The target was a cupin type-2 domain-containing protein from the Leotiomyceta fungi, possibly just one domain of it: MGNRASKLKRRTAEDQKHKTKPVFLTRSEINQKPSESFPDASKGRLIWTTLLSSGLTASEKLTAGIATCPPSVGFLGHHRHEQAELYFILEGEGLMKVDDVERRVERGGLVFIPGNAEHGISNLSGEKDLVWLYCFPTDRFEDVVYKFSNEWRVGYR

The starting binder was a 126-residue nanobody: QVQLVESGGGSVQAGGSLRLSCAASGNTLSIRATGWFRQAPGKEREGVAALDSGFATIYYADSVKGRFTVSLDNAKNTVYLQMNSLKPEDTALYYCAARGLRKIGDRLDPENYDYWGQGTQVTVSA

Predicted complex (target, then binder):
């Protein structure tokens, strides 16, 4: 049934809007997903992989992924977006700035970022990756509109 | 080890322009930020402008905003300070400074910088 593979296709936008399932991703599955990066390196020198996002997964209300800043040069530039955000540091150490507050962060640390707060993160190590889980309280990654704020570069969309 | 060499200082009439250069050598990959500082006779050293490549961000003291511009030439490992509309109050010994990957805090605070140049004199006459 090509059309009714479409049993999945018959899930109307309304049905899909209200239907979610548990999502399990193994390390192997995560490692096989493609990474993204900014074409404009002045916005950041990092890669990330969105793992949980409506349309990629049968999920809602949370968007999550993993970001990696390489040693020495890795960073995510100062920016803001409407959604609040959570970072949980998985590996390495970084310098995190949220509005006027600047703190070292390291593996096992958590950062709550209020909505519309200007924030950025930079790798403090010349030797190790800085890796963090990010999470937004929204259905999908495309809901998050990044606005970059410093003079060095134009905002990302 | 990082070495910094300033150049471009001199004397100019009020309203004039000068461009300072800060050439970095040594382990330049260890540098996170480069700043310009100045010290007038009888005053404390103060931050003028800084470039933080760890966030791709530039900072200016309020007293120089709109008149001074920082730029970077990565190929030459050189940071420039373009100073326009100079005033007698800008007369000072100007220093270039750099800080490493692990240094944090206010980019215009001289206490947050590890490496310093020798200074270059800027004199602005009325």
């Amino acid at each position: 049934m090509g059309n009714r593979a479409s049993k999945l296709k018959r899930r109307t936008a309304e049905d899909q809007k209200h239907k979610t399932k548990p999502v399990f991703l193994t390390r192997s599955e995560i490692n096989q997903k493609p990474s993204e990066s900014f074409p404009d390196a002045s916005k950041g020198r990092l890669i990330w992989t969105t793992l949980l996002s409506s349309g990629l997964t049968a999920s809602e209300k949370l968007t999550a992924g993993i970001a990696t800043c390489p040693p020495s040069v890795g960073f995510l530039g100062h920016h803001r977006h409407e959604q609040a955000e959570l970072y949980f540091i998985l590996e390495g150490e970084g310098l995190m700035k949220v509005d006027d507050v600047e703190r070292r962060v390291e593996r096992g640390g958590l950062v709550f970022i209020p909505g519309n707060a200007e924030h950025g993160i930079s790798n403090l190590s010349g030797e190790k990756d800085l890796v963090w889980l990010y999470c937004f309280p929204t259905d999908r990654f495309e809901d998050v509109v990044y606005k970059f704020s410093n003079e060095w570069r134009v905002g990302y969309r | 080890q990082v070495q910094l060499v300033e150049s471009g200082g001199g004397s100019v009439q009020a309203g004039g322009s000068l461009r300072l250069s800060c050439a970095a050598s040594g382990n330049t990959l260890s540098i996170r930020a480069t700043g310009w500082f100045r010290q007038a006779p009888g005053k404390e050293r103060e931050g003028v402008a800084a470039l933080d490549s760890g966030f791709a961000t530039i900072y200016y003291a309020d007293s120089v905003k709109g008149r001074f511009t920082v730029s970077l030439d990565n190929a030459k490992n050189t940071v420039y300070l373009q100073m326009n509309s100079l005033k007698p109050e800008d007369t000072a010994l100007y220093y270039c400074a750099a800080r490493g990957l692990r240094k944090i805090g206010d980019r215009l605070d001289p206490e947050n910088y590890d490496y310093w140049g020798q200074g270059t004199q800027v004199t602005v006459s009325a």

Residues are numbered sequentially along each chain, not by an antibody scheme. Every structure described here, and every gain, loss or neutral effect, was a computational estimate rather than a measurement.

The site combined target strands bearing Glu93, Leu95, Glu102, Arg104 and Gly120 to Ser122 with loops bearing Ser72, Phe75 and His78. From the binder's CDR2, Phe55 lay against target His78, Leu95 and Gly120 to Ser122, while Leu51 and Ala56 met target Trp152. From CDR3, Leu101 rested on target Ser72, Ile104 lay over target Leu95 and Arg104, and two arginines formed salt bridges with the target's glutamates. In CDR1, Arg32 hydrogen-bonded to target Ser122. This nanobody served as the working design, the best so far, on which each candidate was built and against which it was judged.

The first candidate changed Tyr59 to Trp in CDR2, and its interaction with the target was predicted to suffer badly. The tyrosine had only grazed target Lys97, yet with tryptophan the binder could not be placed with confidence. The larger double ring may have been hard to accommodate, although so light a contact did not explain so large a loss. Tyr59 stayed.

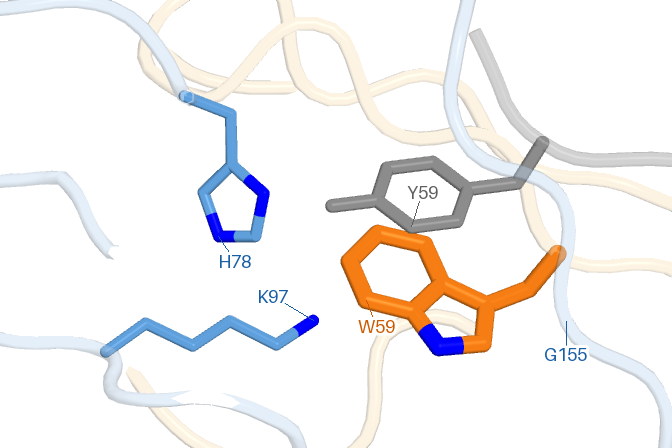
Tyr59 to Trp near target His78, Lys97 and Gly155, with the old side chain gray, the new one orange and target residues blue, as in all the close-ups. The close-ups each come from a single predicted structure, whose polar contacts are dashed; a bond that most other predictions lack is treated as absent in the text.

With Ala56 to Arg, also in CDR2, the modelled association seemed to deteriorate. Alanine's methyl group had nestled against target Phe75 and Trp152, whereas the arginine variant had no reliable binding position. A long, charged side chain probably needed more room than this spot beside the aromatic rings offered, and the change was dropped.

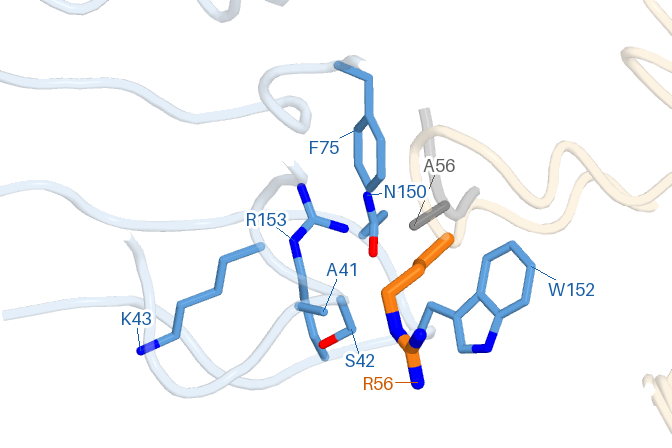
Ala56 to Arg, laid onto the earlier design's pose, with target Ser42, Lys43, Phe75, Trp152 and Arg153 among the residues drawn.

When Asp52 was changed to Ser, predicted recognition of the target deteriorated sharply. This CDR2 aspartate had made only glancing contact with target Trp152, and without it no dependable complex emerged. Aspartates often brace a loop by hydrogen-bonding to its backbone, so its value may have been internal, but the target contacts gave no answer. Asp52 was retained.

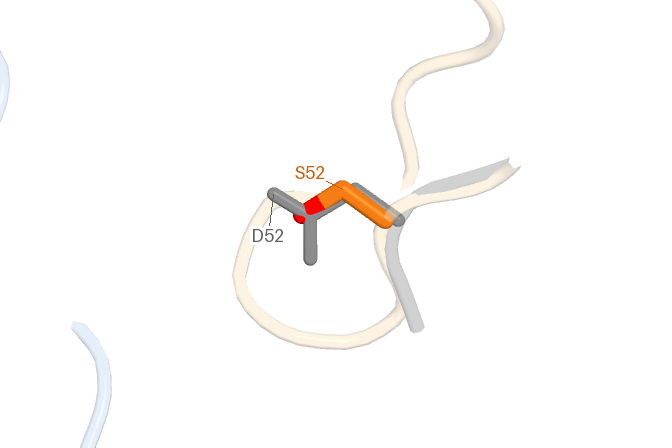
Asp52 to Ser, with no target residue close enough to be drawn.

The interaction between the target and the Arg102 to Phe variant was predicted to suffer. In CDR3, the binder's arginine had formed a salt bridge with target Glu93 and a backbone hydrogen bond to target Arg104, despite sitting near that residue's positive charge. With phenylalanine, the binder's placement became uncertain. A neutral ring cannot form a salt bridge, which suggested that pairing with Glu93 was worth the nearby repulsion. The arginine remained.

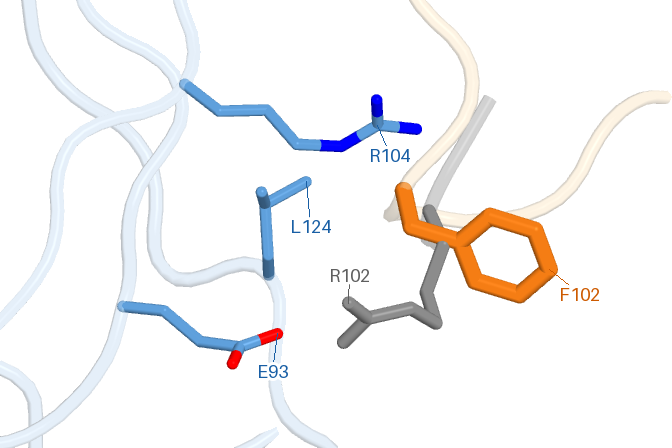
Arg102 to Phe, laid onto the earlier design's pose, beside target Glu93, Arg104 and Leu124.

With Ser53 to Gln in CDR2, the computed association seemed to weaken. Serine had brushed target Phe75 and Trp152, and the glutamine variant yielded no trustworthy arrangement in which to look for new contacts. Glutamine is longer and still polar, but nothing in the contacts showed why that should hurt. The working design was unchanged.

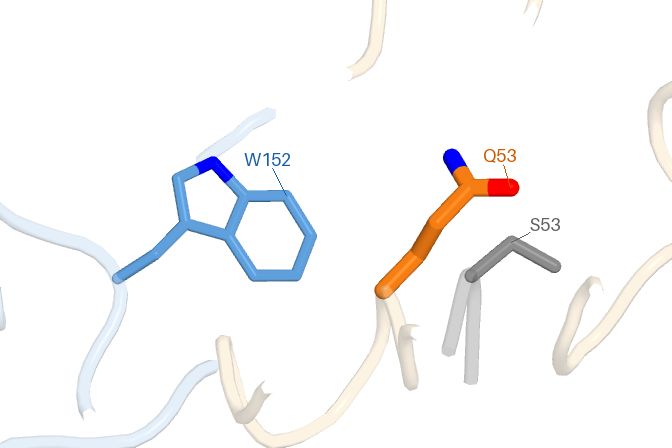
Ser53 to Gln, shown with target Trp152.

The next candidate combined Ala56 to Gly, Arg102 to Tyr and Ile104 to Asp, and recognition was predicted to deteriorate severely. The original residues had supplied packing on target Phe75 and Trp152, the salt bridge to target Glu93, and cover for target Leu95 and Arg104, respectively. The variant could not be positioned reliably. Losing the salt bridge and putting a carboxylate beside a leucine were both plausible costs, but no single change could be blamed. None was kept.

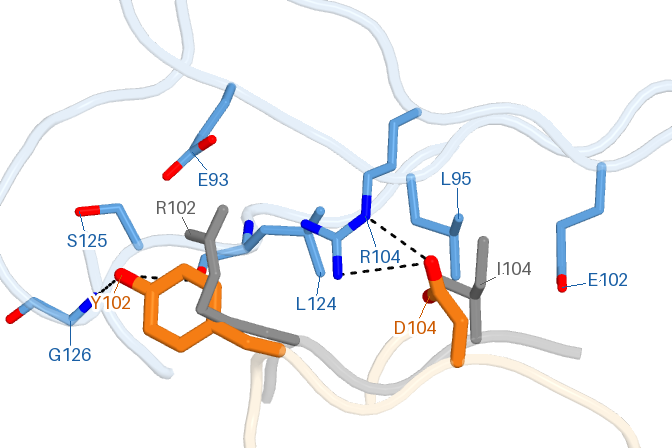
Arg102 to Tyr and Ile104 to Asp, with target Glu93, Leu95, Glu102, Arg104 and Leu124 among the residues drawn.

For Leu51 to Phe in CDR2, the interaction with the target was predicted to benefit. Both side chains packed against target Trp152, though binder Ala56 lost its own contact with that residue. Phenylalanine offers a broader, flatter surface than leucine and may have fitted the tryptophan ring better. Since it gained no new partner, that explanation remained an inference. Phe51 entered the working design.

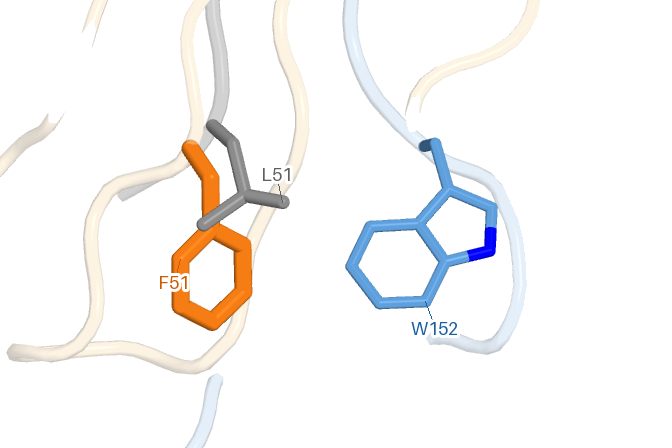
Leu51 to Phe beside target Trp152.

With Ser53 to Arg, Thr57 to Ser and Ile104 to Met together, the modelled association seemed to improve. Where Ser53 had merely skimmed target Phe75, arginine hydrogen-bonded to the backbone of target Ser72. Position 57 gave up its packing on target Arg153 and only lightly touched target His78. In CDR3, methionine kept isoleucine's contact with target Leu95 and spread onto target Glu102 and Arg103, as a flexible, nonpolar chain can do across a strand surface.

There were apparent costs too. Binder Arg32 lost its hydrogen bond to target Ser122, binder Tyr60 came off target Val154, and binder Arg107 drew near the like charge of target Lys97. The gain belonged to the three changes as a set, and all were carried forward.

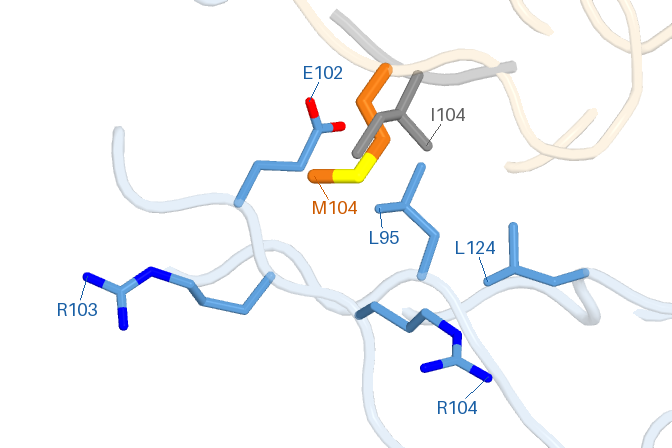
Ile104 to Met, shown with target Leu95, Glu102, Arg103, Arg104 and Leu124.

When Gly54 was changed to His in CDR2, predicted recognition deteriorated greatly. Glycine had sat lightly against target Phe75, Ile121 and Ser122. Histidine packed on Ser122 and hydrogen-bonded to it, but binder Met104 lost its hold on target Glu102 and Arg103. Making room for the ring may have shifted the binder or strained the loop, a reminder that new local bonds can accompany a poorer interface overall. Gly54 stayed.

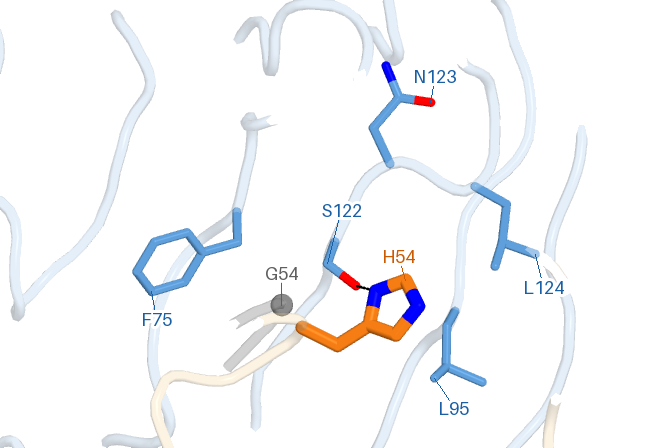
Gly54 to His, shown with target Phe75, Leu95, Ser122, Asn123 and Leu124.

The interaction between the target and the Leu108 to Glu variant was predicted to suffer. Neither residue at this CDR3 position held a steady target contact, and a hydrogen bond gained between binder Tyr59 and target Lys97 did not offset the loss. The contacts left the result unexplained, though a charge may have disturbed packing that leucine provided within the binder. The change was set aside.

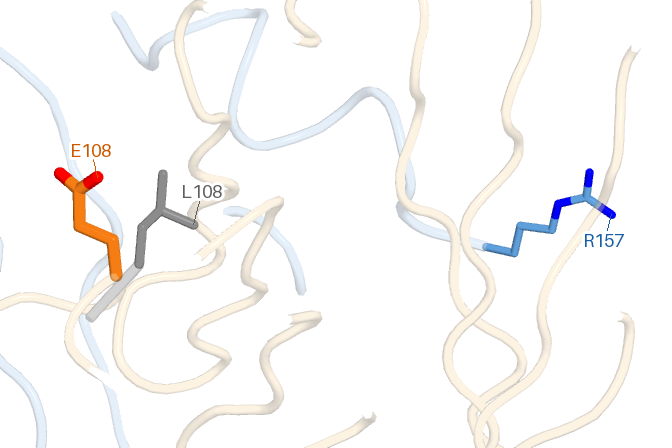
Leu108 to Glu, shown with target Arg157.

With Ile58 to Leu in CDR2, the computed association seemed to hold. Isoleucine had grazed target Glu151 and Arg153, and leucine grazed Trp152 and Arg153. Swapping similar hydrophobic side chains at such a marginal contact apparently mattered little, so the working design kept Ile58.

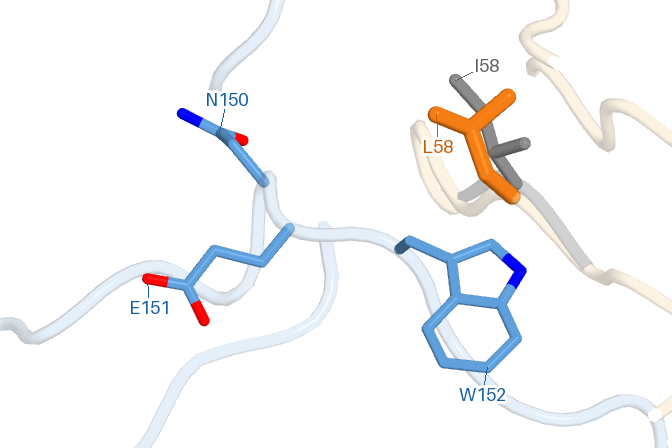
Ile58 to Leu near target Asn150, Glu151 and Trp152.

Another candidate brought together Arg32 to Tyr in CDR1 with Gly105 to Ala and Asp106 to Phe in CDR3, and recognition was expected to deteriorate steeply. Arg32 had been in faint contact with target Leu95, Ser122 and Leu124, Gly105 had made a backbone hydrogen bond to target Glu102, and Asp106 had no lasting partner on the target. No convincing complex formed afterwards. Glycine permits backbone angles that alanine resists, so the loop's shape may have suffered, but any of the three changes could have been responsible. All were discarded.

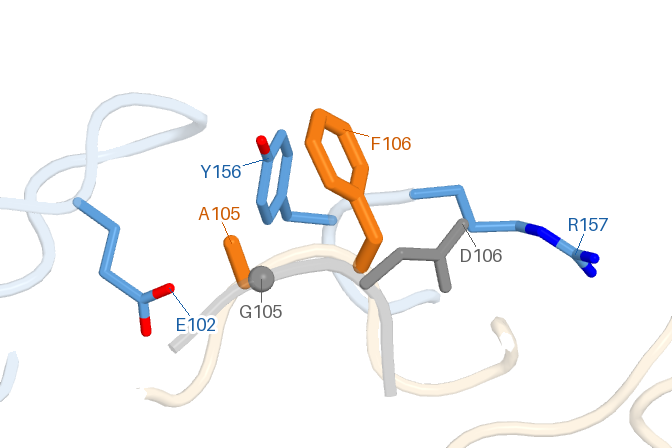
Gly105 to Ala and Asp106 to Phe, laid onto the earlier design's pose, near target Glu102, Tyr156 and Arg157.

For Leu108 to Tyr, the interaction with the target was predicted to suffer. Like leucine, tyrosine made no persistent target contact. However, binder Met104 lost its packing on target Glu102 and Arg103, and binder Arg107 lost its salt bridge to Glu102. The bulky ring seemed to act indirectly, perhaps by reshaping CDR3, and it was not adopted.

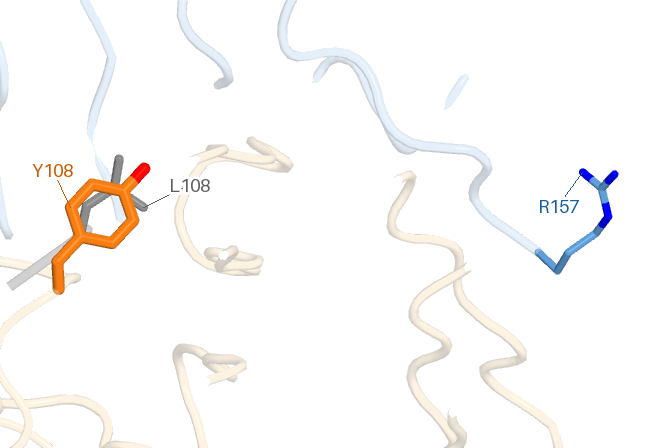
Leu108 to Tyr, shown with target Arg157.

With Leu108 to Met, the modelled association seemed to hold. Methionine also stayed out of steady contact with the target, while binder Ile58 gained packing on target Trp152. Taken with the glutamate and tyrosine results, this suggested that position 108 suited a nonpolar side chain of roughly leucine's size. With no clear gain, Leu108 remained.

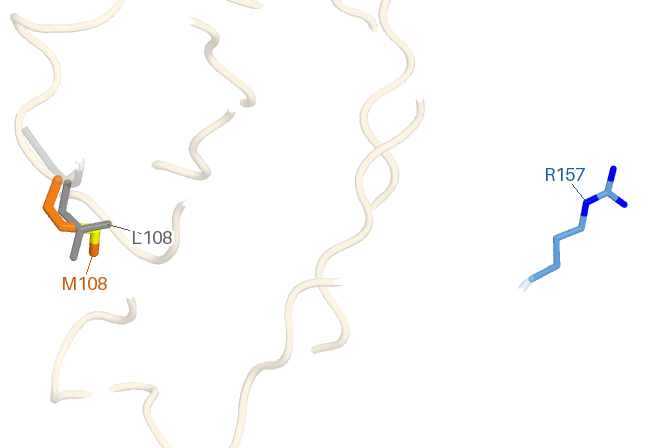
Leu108 to Met, shown with target Arg157.

When Arg107 was changed to Asn in CDR3, predicted recognition continued essentially unaltered. Arginine had formed a salt bridge with target Glu102 while lying close to the positive charge of target Lys97. The shorter, neutral asparagine engaged neither. Attraction and repulsion may have roughly cancelled, or this salt bridge may simply have contributed little. The working design kept Arg107.

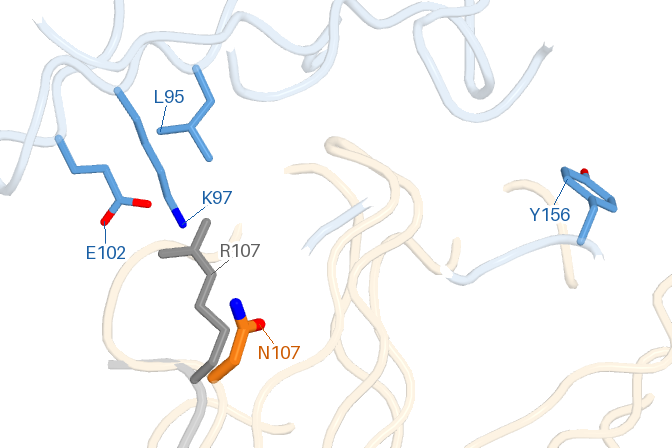
Arg107 to Asn, shown with target Leu95, Lys97, Glu102 and Tyr156.

The interaction between the target and the Ala56 to Gly variant was predicted to benefit. Alanine had packed on target Phe75, whereas glycine only brushed Phe75 and the helix residue Ser42. Less packing would not itself explain a gain, but removing the methyl group may have relieved crowding or let CDR2 bend more comfortably, consistent with arginine's poor showing here. The same change had appeared in an unsuccessful trio, but with different companions and on an earlier design. This time Gly56 was kept.

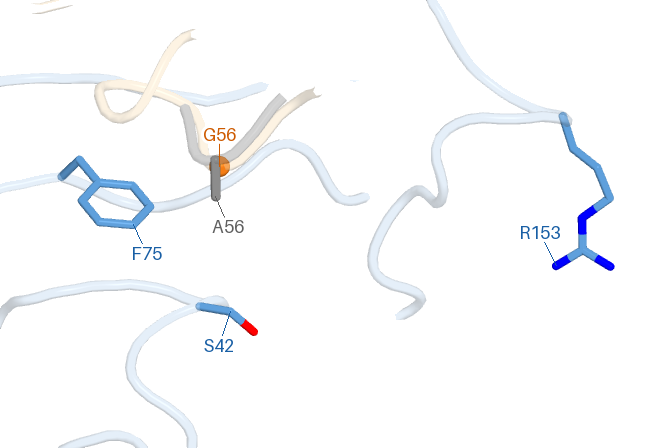
Ala56 to Gly, shown with target Ser42, Phe75 and Arg153.

That candidate was the best overall, with a confidently modelled interface and predicted binding far better than at the start. It carried Leu51 to Phe, Ser53 to Arg, Ala56 to Gly, Thr57 to Ser and Ile104 to Met.

Its sequence was: QVQLVESGGGSVQAGGSLRLSCAASGNTLSIRATGWFRQAPGKEREGVAAFDRGFGSIYYADSVKGRFTVSLDNAKNTVYLQMNSLKPEDTALYYCAARGLRKMGDRLDPENYDYWGQGTQVTVSA

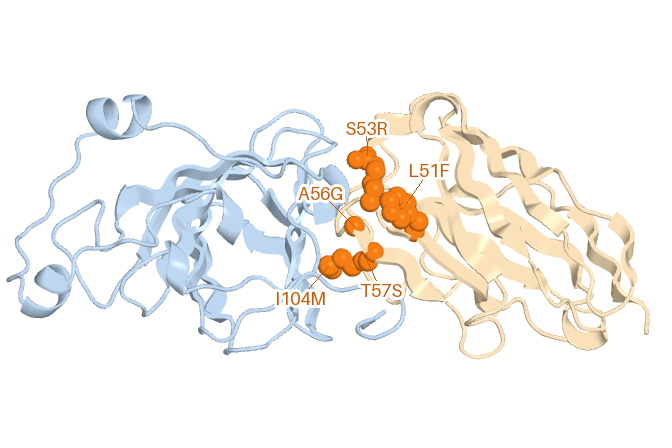
The whole final complex, with the target pale blue, the binder pale orange and the side chains that differ from the start as orange spheres.

For this target, the predictions favored a hydrophobic core around its Leu95, edged with polar contacts. In the final model, binder Phe55, never varied, packed on target His78, Leu95, Lys97, Gly120 and Ile121 and paired backbone to backbone with His78. The flexible, nonpolar Met104 covered target Leu95 and Glu102 to Arg104, and Leu101 rested on target Ser72 and Leu124. Around them, binder Arg102 paired with target Glu93, Arg53 reached the backbone of target Ser72, and Gly105 hydrogen-bonded to target Glu102. Binder Tyr59, Asp106 and Leu108 also met target Arg157, the aspartate through a salt bridge.

The predictions further favored glycine at binder positions 54 and 56, aspartate at 52, leucine or methionine at 108, and phenylalanine at 51, although its contact with target Trp152 was not evident in the final model. Positions 58 and 107 each tolerated the replacement tried. The things to avoid were large side chains at 54 and 56, tryptophan at 59, glutamine at 53, an aromatic ring in place of the binder's Arg102, and glutamate or tyrosine at 108.